# Side-chain swaps in a nanobody against a rhodanese domain

The target is a bacterial rhodanese domain-containing protein, possibly just one domain of it.

Target sequence: MSFEIINARMVKAYMQDKNAVLIDLRPQNEYLQEHVEGAVHMEMNTFEREIVRYDKTAVLIFYCDRGANSMIAARRADEMGYAAKSVIGGYGAFG

Starting nanobody: QVQLVESGGGSVQAGGSLRLSCAASGRTSSINFMAWFRQAPGKERENVAVINLFGDLIYYAESVKGRFTISRDNAKNTVYLQMNSLKPEDTAVYYCAAQGPGRRGTLKPSDYDYWGQGTQVTVSS

Folding the sequences together gives this model.
């Protein structure tokens, strides 16, 4: 299975599913200041330990500042058995 | 639908300690963040500390880092603020706040849906 790249407009629809988890990989201070509605925060260097709390049926949707880290994170989560998605363009793409 | 009750405020001399408690009741399963704010006379309400649902994301205002500790007891739906090395400039009404779903930030009063009535902390020199 491979991860999917999605645009920010698709995120709202995916978050209708209670199994979807939106993950902000930006620095903690940026997340605390402002983040996408419903997002939880994880660090790029520890997220693999944090996502194990979610059932393997979860759909993990990652975003970061510009999209590079979230693609890496989505690939790693897919290798761990999660349905994973990366938001192209990062936080700024949400408007 | 969420009620917050602060306790533990009072008067103390500079260098002393106080422990504030905030008990949450009602529909507490929807709370994403809890926070302490404070408001000194003539000043705007300012963030002091923030803690998320799991207790693994914690923020402190720069003015209190190293002196204050926020923590939570999940079984009691209670958040604490341990205040050490208190200074006269910490004198304020301290408010507990809780955020439900749908918010986009954590550091401003407008990010919080539920508020306690406040507890006075007075630090004398």
């Amino acid at each position: 299975m491979s991860f999917e790249i999605i645009n920010a407009r698709m995120v709202k629809a995916y978050m209708q599913d209670k199994n979807a988890v939106l993950i902000d990989l930006r620095p903690q201070n940026e997340y605390l200041q402002e983040h996408v509605e419903g997002a939880v925060h994880m660090e790029m260097n520890t997220f693999e330990r944090e996502i194990v709390r979610y059932d393997k049926t979860a759909v993990l949707i990652f975003y970061c500042d510009r999209g590079a880290n979230s693609m890496i994170a989505a690939r790693r989560a897919d290798e761990m058995g999660y349905a994973a998605k990366s938001v192209i363009g990062g936080y700024g793409a949400f408007g | 639908q969420v009620q917050l009750v602060e306790s533990g405020g009072g008067s103390v001399q500079a260098g002393g300690s106080l422990r504030l408690s905030c008990a949450a009741s009602g529909r507490t399963s929807s709370i994403n963040f809890m926070a302490w704010f404070r408001q000194a006379p003539g000043k705007e309400r300012e963030n002091v500390a923030v803690i998320n649902l799991f207790g693994d994301l914690i923020y402190y205002a720069e003015s209190v880092k190293g002196r204050f500790t926020i923590s939570r007891d999940n079984a009691k739906n209670t958040v604490y603020l341990q205040m050490n090395s208190l200074k006269p400039e910490d004198t304020a009404v301290y408010y507990c706040a809780a955020q439900g779903p749908g918010r986009r930030g954590t550091l401003k009063p407008s990010d919080y849906d539920y508020w306690g009535q406040g507890t006075q902390v007075t630090v004398s020199s």

The site centres on the target's Gln28 to His41, a stretch running from a helix through a loop into a strand. All structures and outcomes here are computational predictions, presumably fair guesses but not measured results. Numbering is sequential along each chain, with no antibody scheme. Each design swaps nanobody residues in the template, the best sequence so far.

## Design 1

Asp56Ser + Arg104Ser is expected to be a much weaker binder, with no dependable pose. In the template, CDR2's Asp56 forms a salt bridge with target Arg53, while CDR3's Arg104 hydrogen-bonds to target His35 and rests against Glu37. Serine has neither their charge nor arginine's reach, but the two effects cannot be separated.

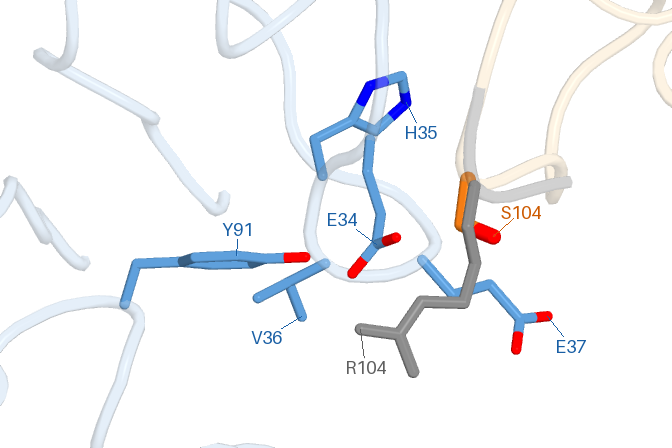
Arg104Ser near target His35 and Glu37, with the old side chain gray, the new orange and target residues blue. Here and below, any dashes link polar atoms that lie close in one sampled model; some don't hold up in repeat predictions, and the text doesn't count them.

## Design 2

For Leu57Tyr + Gly105Asn, the predicted effect is strongly negative, and docking is uncertain. Leu57 in CDR2 nestles among target Gln28, Tyr31, Leu32 and His41, while Gly105 in CDR3 skims target Leu32 through His35. Either larger side chain may crowd the interface.

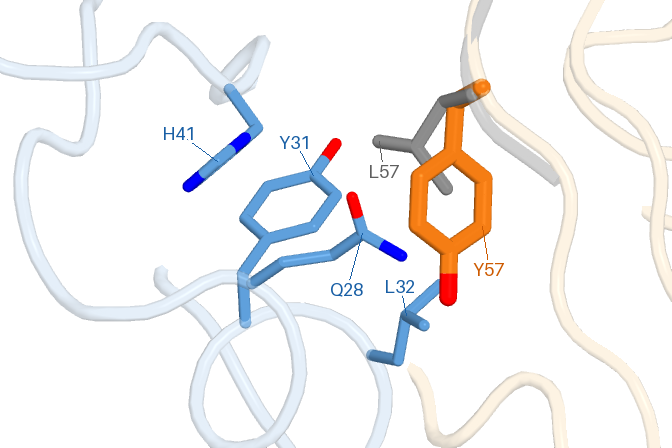
Leu57Tyr overlaid on the template's pose, among target Gln28, Tyr31, Leu32 and His41.

## Design 3

Phe33Leu + Asp56Tyr + Leu57Glu underperforms badly in silico, yielding no reliable complex. It removes the CDR1 ring lying against target Tyr31 and the acid paired with target Arg53. It also puts a charge at Leu57's largely nonpolar contact, where shedding water is probably costly.

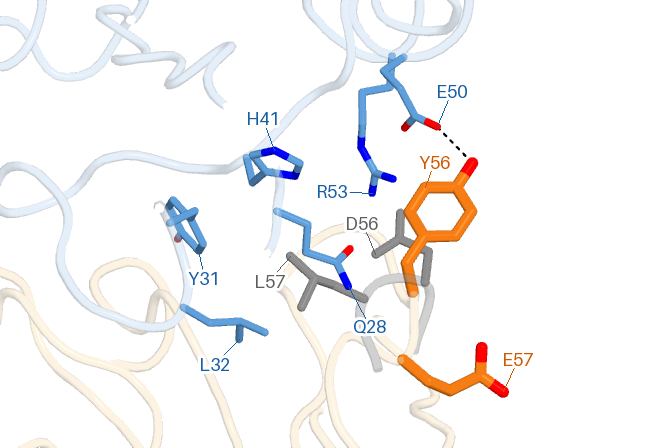
Leu57Glu and Asp56Tyr near target Tyr31, Leu32, Glu50 and Arg53.

## Design 4

With Gly102Ser + Arg103Gly, the modelled interaction gets weaker. Both CDR3 positions initially just graze the target. Ser102 now leans on target Glu37, and Gly103's backbone hydrogen-bonds to target His35, but the nanobody's Arg104 loses part of its bonding to that histidine. The exchange apparently does not pay.

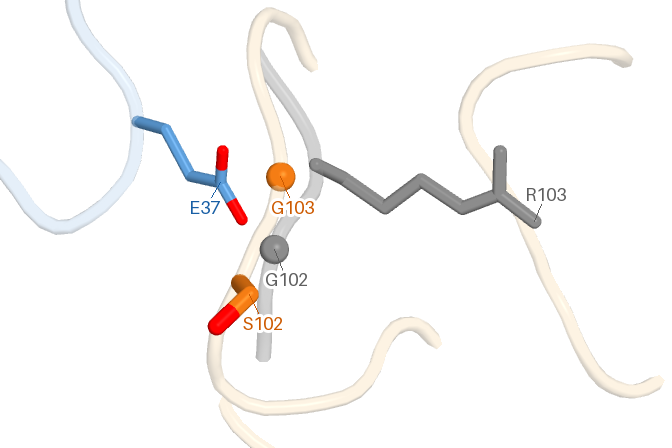
Arg103Gly and Gly102Ser beside target Glu37.

## Design 5

Leu57Ile + Arg104Ala is expected to hurt greatly, and the nanobody's placement becomes unclear. Isoleucine stays hydrophobic but branches nearer the backbone, perhaps fitting less well against target Tyr31 and Leu32. Alanine removes most of the side chain that meets target Glu37.

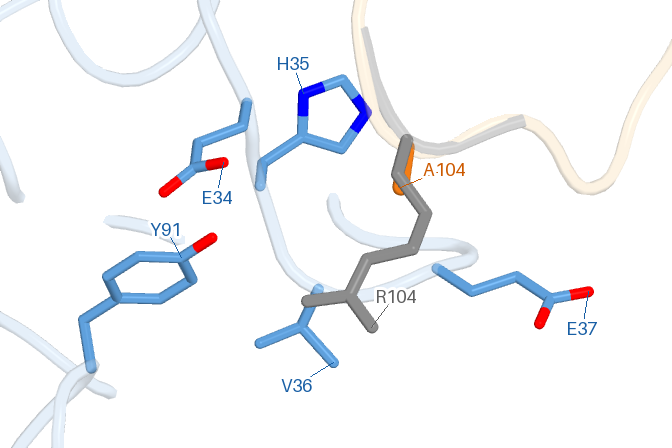
Arg104Ala beside target His35 and Glu37.

## Design 6

The predicted effect of Asp56Asn + Tyr59His + Gly102Leu is negative. Neutral Asn56 gives up the salt bridge to target Arg53 and only brushes Glu50. His59 keeps tyrosine's contact with target Leu32, and Leu102 settles against target Glu37.

Elsewhere, nanobody Phe33 reaches target Leu32, Pro101 pairs backbones with target Gly38, and a backbone hydrogen bond to target His35 shifts from Arg104 to Arg103. These added contacts may not offset the lost charge pair.

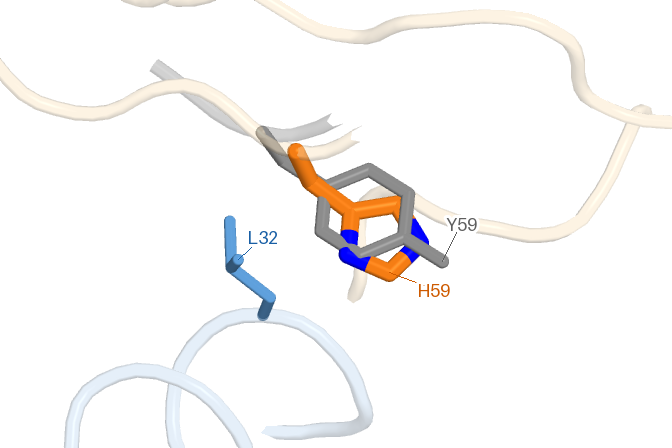
Tyr59His against target Leu32.

## Design 7

Asn52Ser + Pro101Ala + Thr106Pro is expected to bind far more weakly and finds no convincing pose. Asn52 and Pro101 have no lasting target contact, whereas CDR3's Thr106 packs against target Leu32 and hydrogen-bonds to its backbone. Proline lacks both a hydroxyl and a backbone NH, making it a plausible cause.

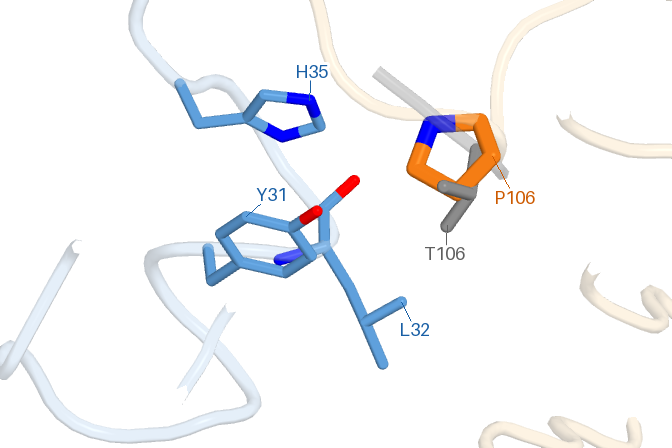
Thr106Pro near target Tyr31, Leu32 and His35.

## Design 8

The modelled interaction gets much weaker with Leu57Ser + Tyr59Asp + Arg104Met, leaving the pose unresolved. Small polar groups replace CDR2 side chains that cover target Leu32, probably sacrificing hydrophobic burial. Methionine keeps much of arginine's length beside target Glu37, but no charge.

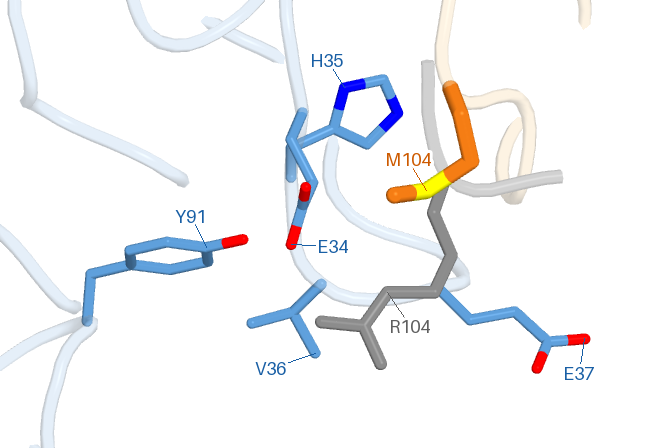
Arg104Met near target His35 and Glu37.

## Design 9

Arg104Val + Gly105Glu sharply underperforms in silico, without a trustworthy pose. Branched valine and the loss of glycine could restrict the CDR3 turn that bonds to target His35. The new acid may also be unwelcome near target Glu34.

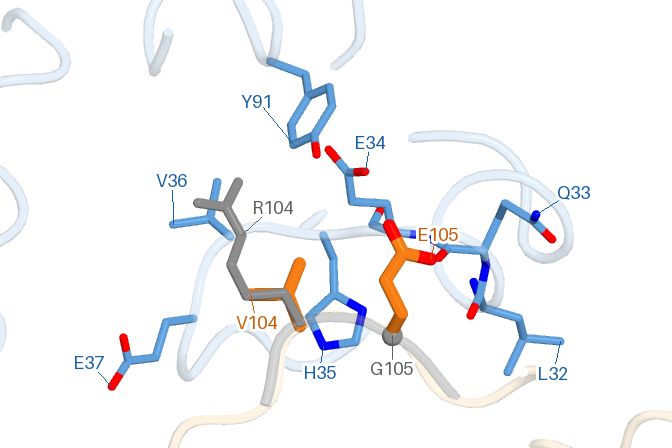
Arg104Val and Gly105Glu overlaid on the template's pose, along target Leu32 through Glu37.

## Design 10

Phe54Gly + Tyr59Phe + Gly102Ile is expected to be a stronger binder and becomes the template. Where Gly102 only grazed target Glu37, Ile102 packs against target Gly38 and Ala39 and forms a backbone hydrogen bond with Gly38. Those small residues plausibly leave room for a branched hydrophobic group.

In CDR2, Gly54 drops a faint contact with target Arg53, and Phe59 touches target Leu32 more lightly than tyrosine did. Nanobody Phe33 reaches that leucine, and Arg103 gains a backbone bond to target His35 as Arg104 loses some of its own. Ile102 is the likeliest contributor, though it is not tested alone.

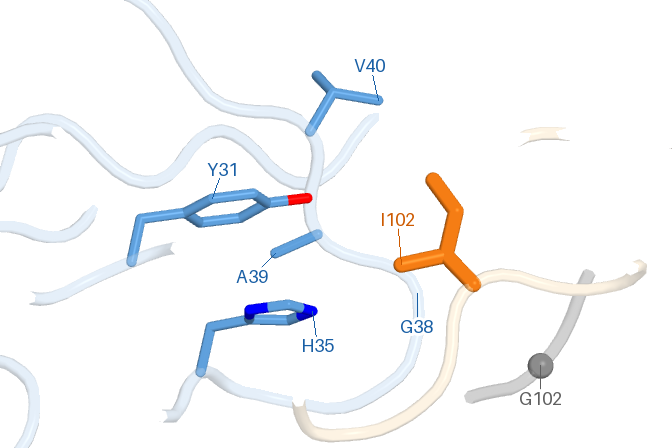
Gly102Ile near target Gly38, Ala39 and Val40, with the earlier binder overlaid on the new pose.

## Design 11

Phe33Leu + Leu57Pro + Gly105Asp has a strongly negative predicted effect, with no settled pose. Leucine and proline shrink the nanobody surface meeting target Tyr31, and proline may distort CDR2. Aspartate adds charge where glycine passes close to target Glu34.

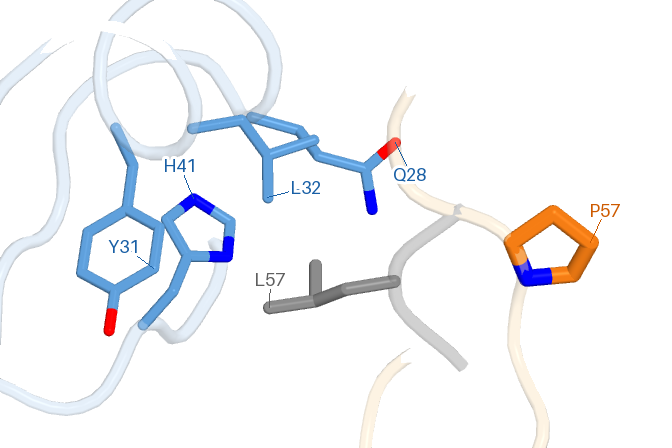
Leu57Pro overlaid on the template's pose, among target Gln28, Tyr31, Leu32 and His41.

## Design 12

Leu57Tyr + Ile102His + Arg104Tyr is expected to hurt severely, and no reliable complex emerges. Rings replace the side chains resting on target Tyr31, Ala39 and Glu37, respectively. Their rigid shapes may be hard to accommodate.

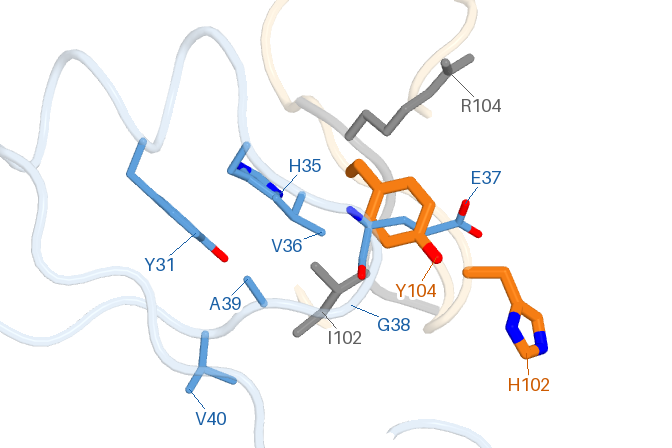
Arg104Tyr and Ile102His overlaid on the template's pose, along target His35 through Val40.

## Design 13

Phe33Met + Ile102Leu + Arg104Pro falls far short of the template in silico, and its docking is doubtful. Methionine removes the ring against target Tyr31 and Leu32, while leucine reshapes the contact with target Gly38 and Ala39. Proline could disrupt the backbone pairing with target His35.

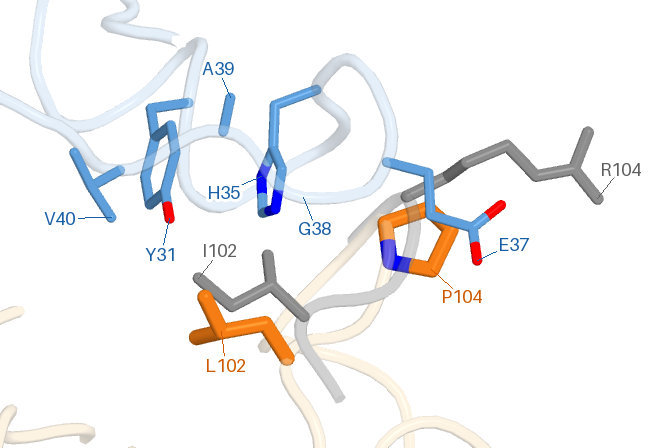
Arg104Pro and Ile102Leu near target His35, Glu37, Gly38 and Ala39.

## Design 14

Under Leu57Glu + Thr106Pro, the modelled interaction weakens greatly and the pose is indeterminate. Charge beside target Tyr31 and disrupted hydrogen bonding to target Leu32 are both plausible penalties.

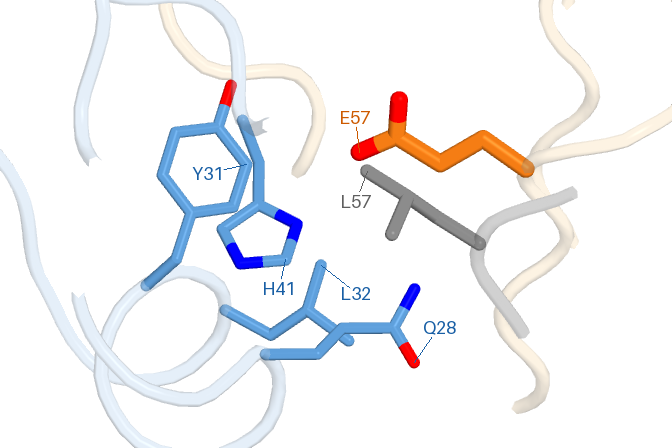
Leu57Glu among target Gln28, Tyr31, Leu32 and His41.

## Design 15

Arg104Gly + Thr106Gln outperforms the template in silico and replaces it. Gly104 gives up the contact with target Glu37 but preserves backbone pairing with His35. Gln106 keeps threonine's packing and backbone pairing with target Leu32, and trades the side-chain bond to that residue for one to target His35. Nanobody Phe59 regains its hold on target Leu32 as Phe33 lets go.

Arginine is therefore dispensable at 104 in this setting. Glycine's flexibility may let the longer glutamine reach the histidine, although neither swap is isolated.

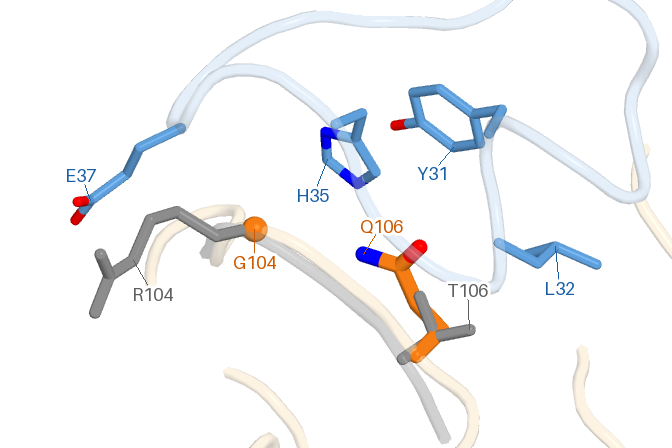
Arg104Gly and Thr106Gln near target Leu32, His35 and Glu37.

## Design 16

Phe33Arg + Leu57Pro + Phe59Ile is expected to be a far weaker binder, lacking a credible pose. All three positions rest on target Tyr31 or Leu32. Adding charge, constraining the backbone and removing rings probably spoils that hydrophobic fit.

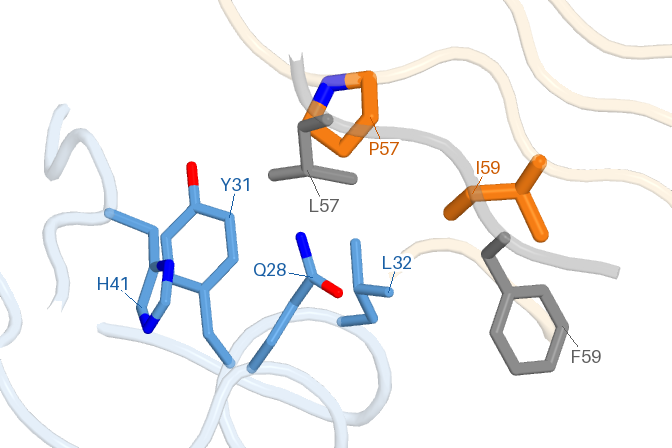
Leu57Pro and Phe59Ile near target Gln28, Tyr31, Leu32 and His41.

## What this target wants

Design 15 is the best overall, carrying Phe54Gly + Tyr59Phe + Gly102Ile + Arg104Gly + Thr106Gln. It is predicted to bind much more strongly than the start, with moderate confidence in its interface.

Final nanobody: QVQLVESGGGSVQAGGSLRLSCAASGRTSSINFMAWFRQAPGKERENVAVINLGGDLIFYAESVKGRFTISRDNAKNTVYLQMNSLKPEDTAVYYCAAQGPIRGGQLKPSDYDYWGQGTQVTVSS

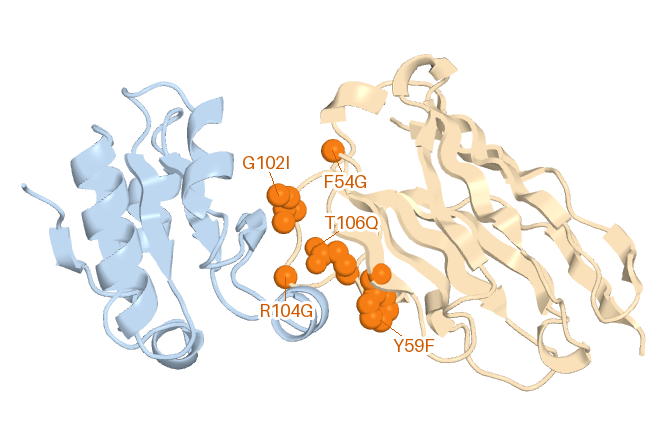
The final complex, with the target pale blue, the nanobody pale orange and side chains that differ from the start as orange spheres.

The predictions favor hydrophobic cover for the target's helix around Tyr31 and Leu32, supplied by nanobody Phe33, Leu57, Phe59 and Leu107, with Ile58's backbone bonding to target Gln28. Along the target's loop, they favor backbone hydrogen bonds from CDR3: Ile102 to Gly38, and Arg103 and Gly104 to His35. Position 102 suits a branched hydrophobic side chain, 104 accepts glycine, and 106 suits a polar residue that also pairs backbones with target Leu32. The starting salt bridge appears optional, since nanobody Asp56 ends up without it, near the like-charged target Glu50.

The predictions disfavor replacing nanobody Phe33, Leu57 or Gly105, and placing proline at 57, 104 or 106. These cautions remain tentative, because every such swap comes in combination with others.